Biochemist: How does a nanobody grip a surface where acidic and basic side chains mingle with hydrophobic ones and exposed backbone? The target is Rpo5, a subunit of archaeal RNA polymerase.

The target sequence is MKRDILKHELVPDHEILAETELKKIFKDADFTQEQLPKIKIDDPVVKEIDAKVGDVLQITRKSSTAGTFVTYRIVDG

The starting nanobody is QVQLQESGGGLVQAGGSLRLSCAVSGIIGIADRMYWYRQAPGKQRELVAIIFLNDGTYYADSAKGRFTISRDNTKNTVYLQMDNLKPEDTAVYYCNALEGRIDYWGQGTQVTVSS

Predicted starting complex, target first:
Amino acid sequence: MKRDILKHELVPDHEILAETELKKIFKDADFTQEQLPKIKIDDPVVKEIDAKVGDVLQITRKSSTAGTFVTYRIVDG
Amino acid sequence: QVQLQESGGGLVQAGGSLRLSCAVSGIIGIADRMYWYRQAPGKQRELVAIIFLNDGTYYADSAKGRFTISRDNTKNTVYLQMDNLKPEDTAVYYCNALEGRIDYWGQGTQVTVSS
């Protein structure tokens, strides 16, 4: 049941970024972790992937044009 | 064995400042992530601040503008500078390290802000 929501075609893939990936992303960006949109620790997807407060999730979605969109959210308590 | 030891707590009047320290031992290098949490009597433990491996920071709304997390990598020590303290900041403050997806906790240090 819980894992089915992650496999639903309308639910984007959520990945926890490693600390080294965070360093790359924020080194070239003109913003900080504080500026990211938030996702709650109690969110079902967050619980399913066992994310922790402060994790940054990479959310990958495919568009109808077969393009890939990547966005980020920080797990907040 | 990984150990975290907090210090710098105490009694301070409202409007005052304190600097908490968290010494980390038992880790080769720098922990992946360091946190400050706090817990007031009868309340749930709440996040105060995070410092990431890239020195990025994240603050809870209650801490923004008043508290600053920082670290000294040569001493493997994390700090929490707390300015303009309010009685509502009274709590036990805990240092927490994330290393290899494992959480390590200190014993906590008491901060008491009197009016």

Structural biologist: It has to pair charges and replace the hydrogen bonds lost when water leaves. All structures and binding effects here come from computation, not experiment. Numbering runs sequentially along each chain, without an antibody scheme.

Biochemist: The first step is F52Y, in the binder's CDR2. What happens?

Structural biologist: It gives a predicted gain and becomes the running best. Phenylalanine lies against target Q33 and G54. Tyrosine keeps that footing, reaches target L22 and hydrogen-bonds to the G54 backbone, so its hydroxyl probably anchors the ring.

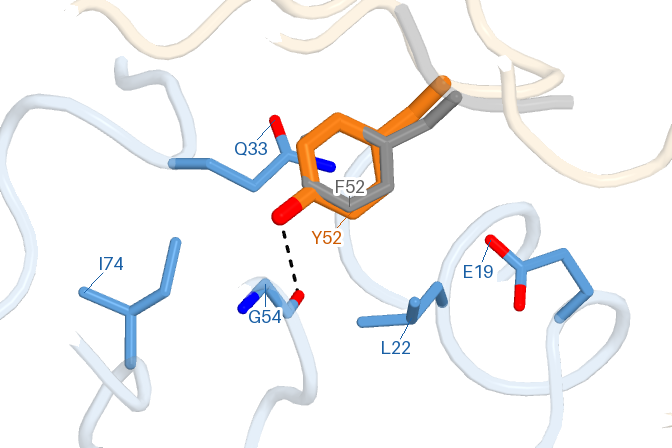
F52Y near target L22, Q33 and G54, with the old side chain gray, the new one orange and target residues blue. Only one of the repeated predictions is pictured each time, with dashes for its possible hydrogen bonds; only those that persist from model to model count as bonds in the text.

Biochemist: What about Y35R, in CDR1?

Structural biologist: That is a large predicted loss. The tyrosine rests on target V53 and hydrogen-bonds to its backbone. Arginine leaves no reliable model of the complex, perhaps because a flexible, charged chain cannot reproduce that fit.

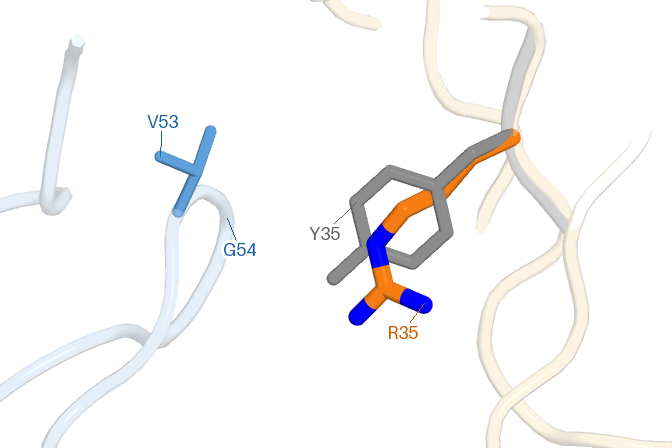
Y35R beside target V53 and G54.

Biochemist: And R33S, Y59P and L98T together?

Structural biologist: The variant is predicted to bind far more weakly, with no dependable placement. Serine cannot make binder R33's salt bridges to target E19 and D55. Binder Y59's contact with target E34 and L98's slight one with target K52 are also at stake, so the blame cannot be assigned.

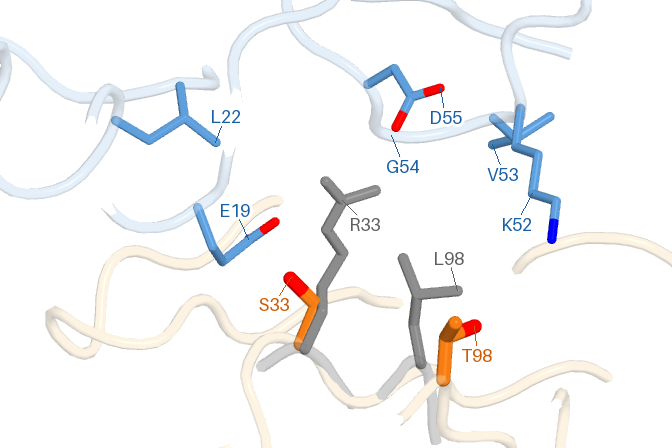
R33S and L98T with target E19, K52 and D55.

Biochemist: How do Y52K, L53S and D103L fare?

Structural biologist: Predicted binding falls sharply, and the pose is uncertain. They remove the binder's ring at 52, a leucine touching target E19, and the acid paired with target K52. Any of these could matter.

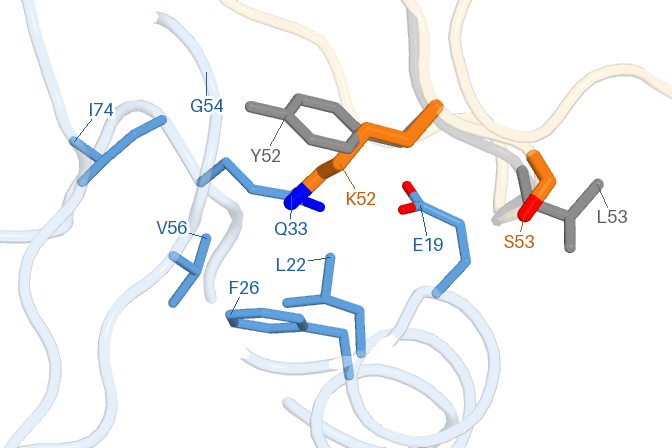
Y52K and L53S with target E19, L22, Q33 and G54.

Biochemist: What of I50L, N54T and R101I?

Structural biologist: Another large predicted loss, without a trustworthy pose. Binder I50 only grazes target G54, and N54 meets target K23. Losing the CDR3 salt bridge from R101 to target D55 is a plausible cause, though it isn't tested alone.

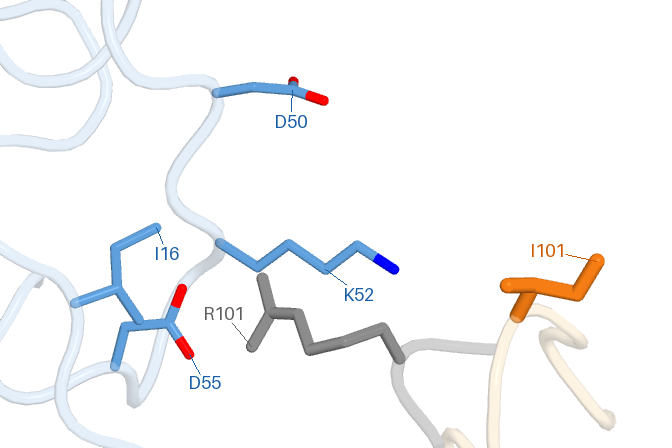
R101I near target I16, K52 and D55.

Biochemist: Suppose the step is I50V, Y52E and Y58I.

Structural biologist: It is predicted to bind much more weakly, and no convincing complex forms. Both CDR2 tyrosines go, including Y58, which lies along target E34, K38 and I74 and hydrogen-bonds to D76. Neither replacement offers a flat ring with a hydroxyl at its tip.

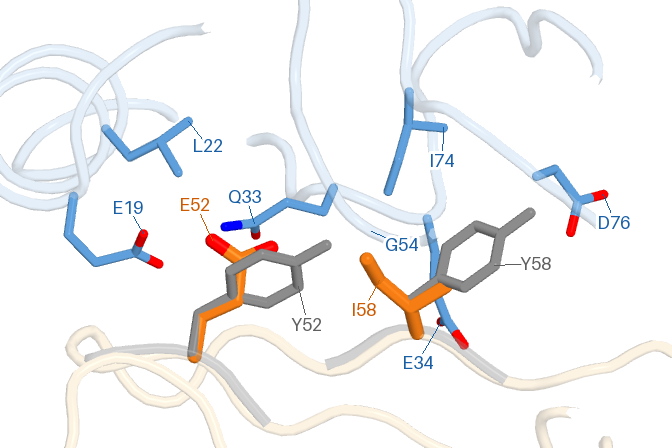
Y58I and Y52E with target Q33, E34, I74 and D76.

Biochemist: What comes of I28T, L53V and N54Y?

Structural biologist: This variant is predicted to bind more tightly and becomes the running best. Binder N54 meets only target K23, whereas tyrosine spreads over target L22, K23, F26 and Q33, hydrogen-bonding to Q33. That broader cover may explain the gain, although the substitutions come together. In this model binder 53 loses steady contact with target E19, and 28 makes none before or after.

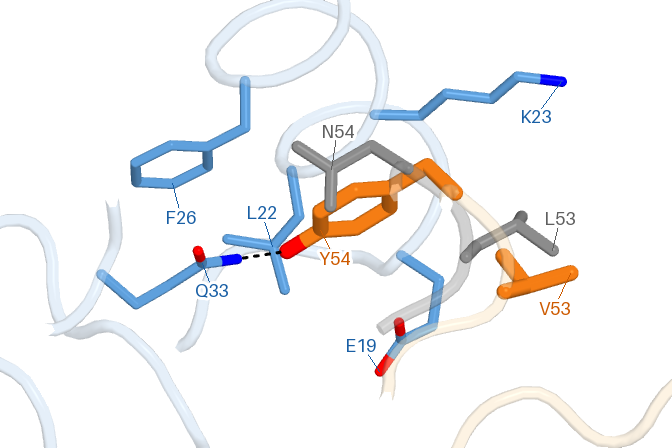
N54Y and L53V with target E19, L22, K23, F26 and Q33.

Biochemist: And E99Q, in CDR3?

Structural biologist: Predicted binding is essentially unchanged, so E99 stays. Neither side chain engages the target consistently, which probably makes the charge unimportant there.

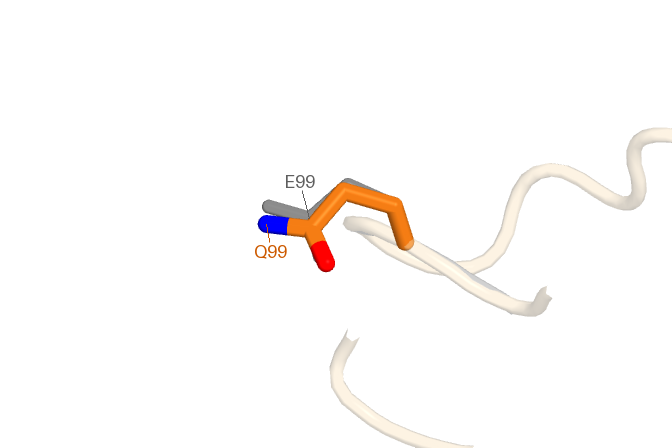
E99Q, with no target residue close enough to draw.

Biochemist: What do I30G, D32V and D103E do?

Structural biologist: They bring a predicted gain, and the running best takes all three. Glutamate keeps aspartate's salt bridge to target K52 and also lies against that lysine, which binder Y35 and framework Y37 now contact too. The longer acid may help enclose it, but the CDR1 substitutions could contribute despite making no steady contact. Binder D32's contact with target E19 disappears, as does a salt bridge from binder D61 to target K38.

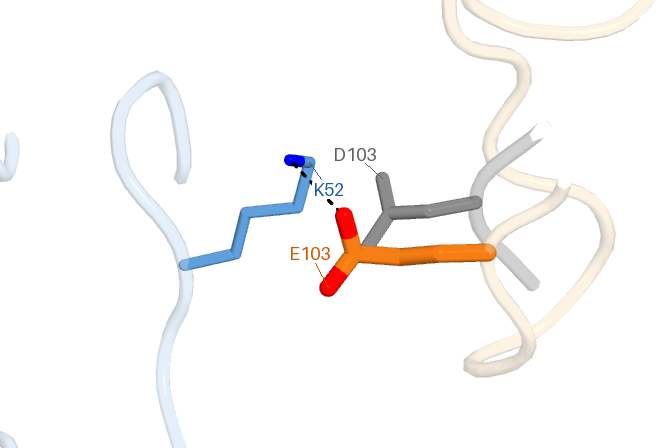
D103E beside target K52.

Biochemist: Does G56A, in CDR2, make a difference?

Structural biologist: Hardly any is predicted, and glycine stays. Either residue just brushes target Q33. Elsewhere, binder R101 gains a hydrogen bond to the target D50 backbone while binder Y54 slips off target F26.

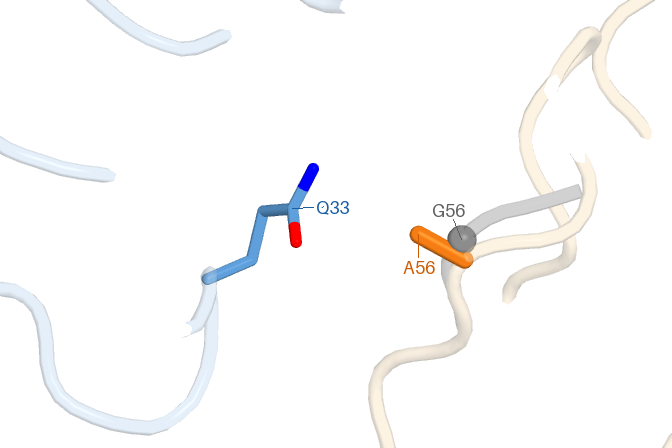
G56A beside target Q33.

Biochemist: How about Y35F, Y54D and Y59V?

Structural biologist: The predicted loss is large, and the binder's placement unresolved. Phenylalanine lacks the hydroxyl for bonding to the target V53 backbone, while aspartate puts a charge where a ring covered target L22 and F26. Binder 59 bonds to target E34 through its backbone, which valine could in principle preserve.

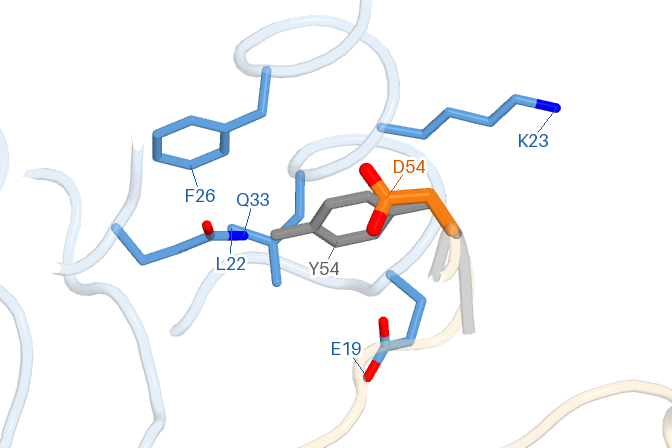
Y54D with target L22, K23, F26 and Q33.

Biochemist: And Y52S by itself?

Structural biologist: It is predicted to bind far more weakly, with no credible pose. Serine has a hydroxyl, but is presumably too short to reach the target G54 backbone or fill the space between target L22 and Q33. Since the original phenylalanine does support a complex, the ring seems the main requirement.

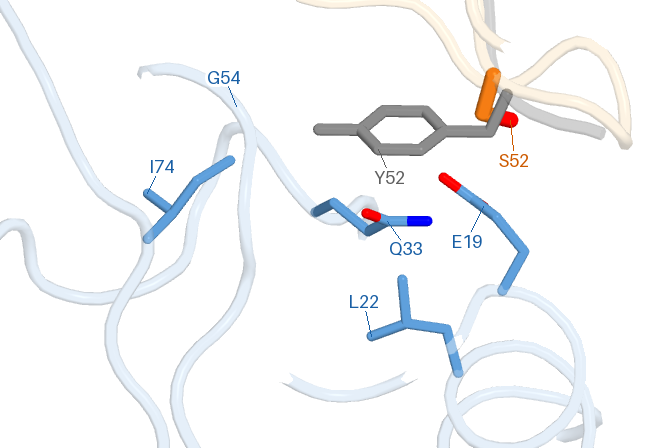
Y52S with target L22, Q33 and G54.

Biochemist: What happens with G30I, V53L and Y54N?

Structural biologist: Restoring these starting residues gives a predicted loss. Asparagine only skims target K23, F26 and Q33, without tyrosine's hydrogen bond. In the running best, binder V53 touches target E19 and bonds to it through its backbone; leucine keeps only the touch. Binder 30 stays out of contact. This supports a role for binder Y54 without isolating it.

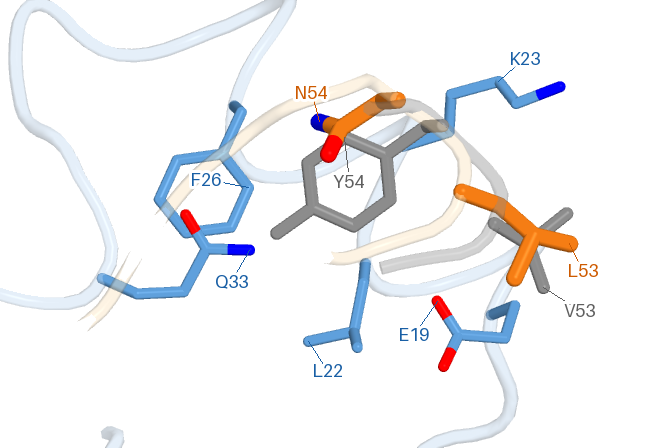
Y54N and V53L with target E19, K23, F26 and Q33.

Biochemist: Take R33G, Y52L and T57N.

Structural biologist: Predicted binding drops steeply, leaving the arrangement in doubt. Glycine gives up the salt bridges to target E19 and D55, and leucine lacks tyrosine's flat face and hydroxyl. Binder T57, only lightly touching target Q33 and E34, seems a less likely cause.

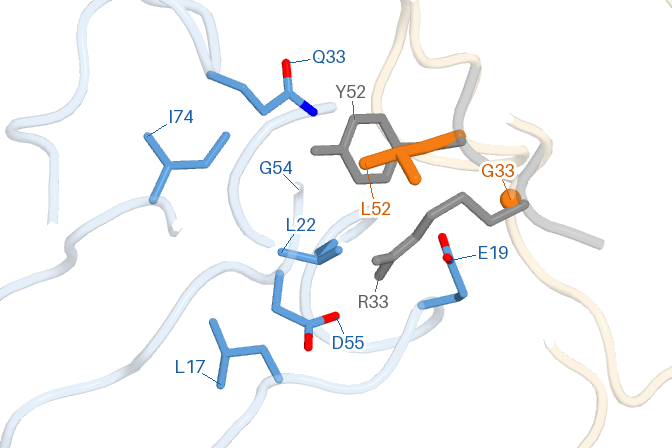
Y52L and R33G with target E19, L22, G54 and D55.

Biochemist: What does R33L do alone?

Structural biologist: It causes a large predicted loss, with no reliable pose. Arginine sits against target E19 and pairs with both it and D55. Leucine offers bulk without charge, so these acids appear to need a long, positive partner.

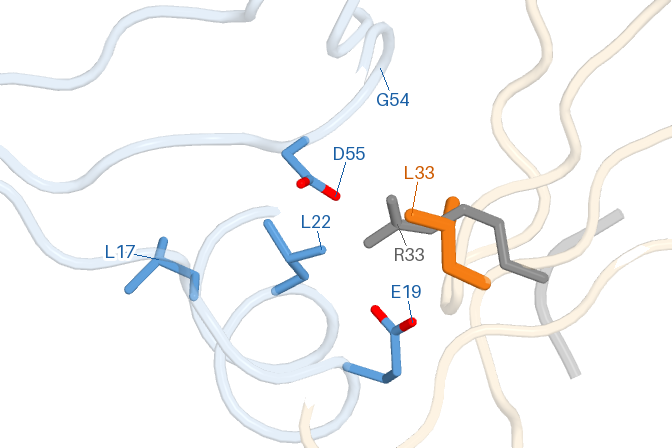
R33L with target E19 and D55.

Biochemist: And I50T, Y54F and L98I?

Structural biologist: That variant is predicted to bind much more weakly, and cannot be placed with confidence. Phenylalanine keeps the ring but cannot hydrogen-bond to target Q33. The other substitutions alter side chains near target V53 and K52, so the hydroxyl's own worth remains unknown.

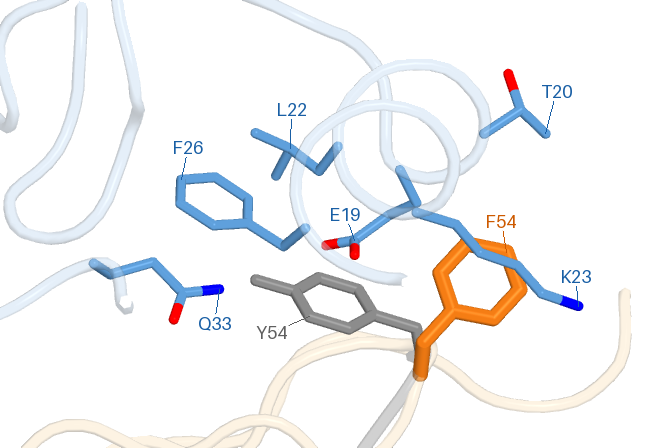
Y54F with target L22, K23, F26 and Q33.

Biochemist: Where do Y58L, N96K and E103W lead?

Structural biologist: To a large predicted loss and an uncertain pose. Leucine cannot hydrogen-bond to target D76. Meanwhile target K52 loses its acidic partner, and the asparagine that hydrogen-bonded to it becomes a lysine, which could repel it.

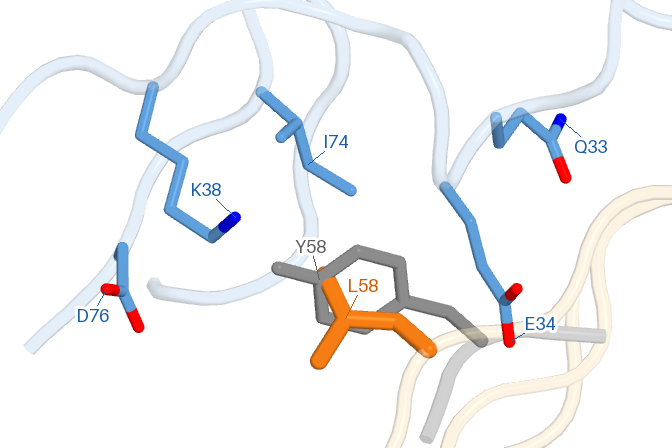
Y58L with target Q33, E34, I74 and D76.

Biochemist: What about Y35H, Y52L and Y54M?

Structural biologist: Much weaker binding is predicted, without a well-defined complex. These tyrosines hydrogen-bond to target V53, G54 and Q33, respectively. Histidine is shorter, and leucine and methionine lack both ring and hydroxyl, so shape and polarity probably suffer together.

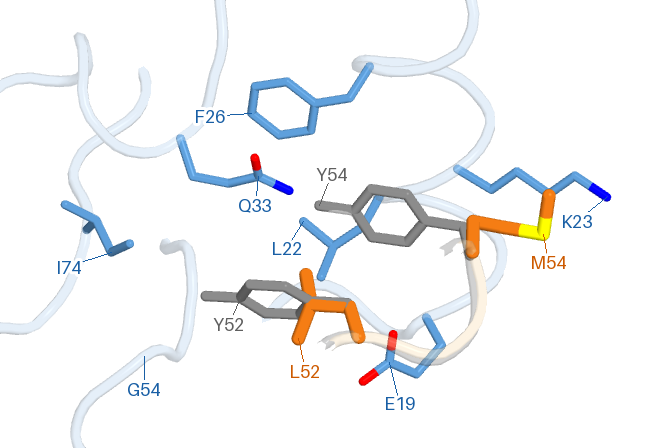
Y54M and Y52L with target L22, F26, Q33 and G54.

Biochemist: Which design comes out best overall?

Structural biologist: The one carrying I28T, I30G, D32V, F52Y, L53V, N54Y and D103E. It is predicted to bind far more tightly than the start, though confidence in its modelled interface is only moderate.

Its sequence is QVQLQESGGGLVQAGGSLRLSCAVSGITGGAVRMYWYRQAPGKQRELVAIIYVYDGTYYADSAKGRFTISRDNTKNTVYLQMDNLKPEDTAVYYCNALEGRIEYWGQGTQVTVSS

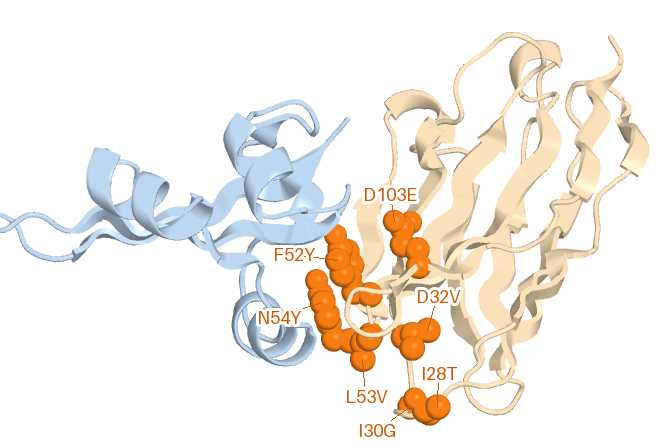
The final complex, with the target pale blue, the binder pale orange and side chains that differ from the start as orange spheres.

Biochemist: So what does this target want from a binder?

Structural biologist: The predictions favor tyrosines that cover surface and hydrogen-bond at once, flanked by matched charges. Single substitutions give the clearest support to binder Y52 at the target G54 backbone, binder Y35 at the target V53 backbone, and binder R33 between target E19 and D55.

Combined substitutions suggest keeping binder Y54 over target L22 and F26, Y58 reaching target D76, and R101 paired with target D55. They also favor a glutamate at binder 103, joining binder Y37, N96 and L98 around target K52.

Binder 56 and 99 tolerate the modest changes tried, without predicted benefit. Avoid replacing the interface rings with small, aliphatic or charged side chains, or removing the partners of the target's charges.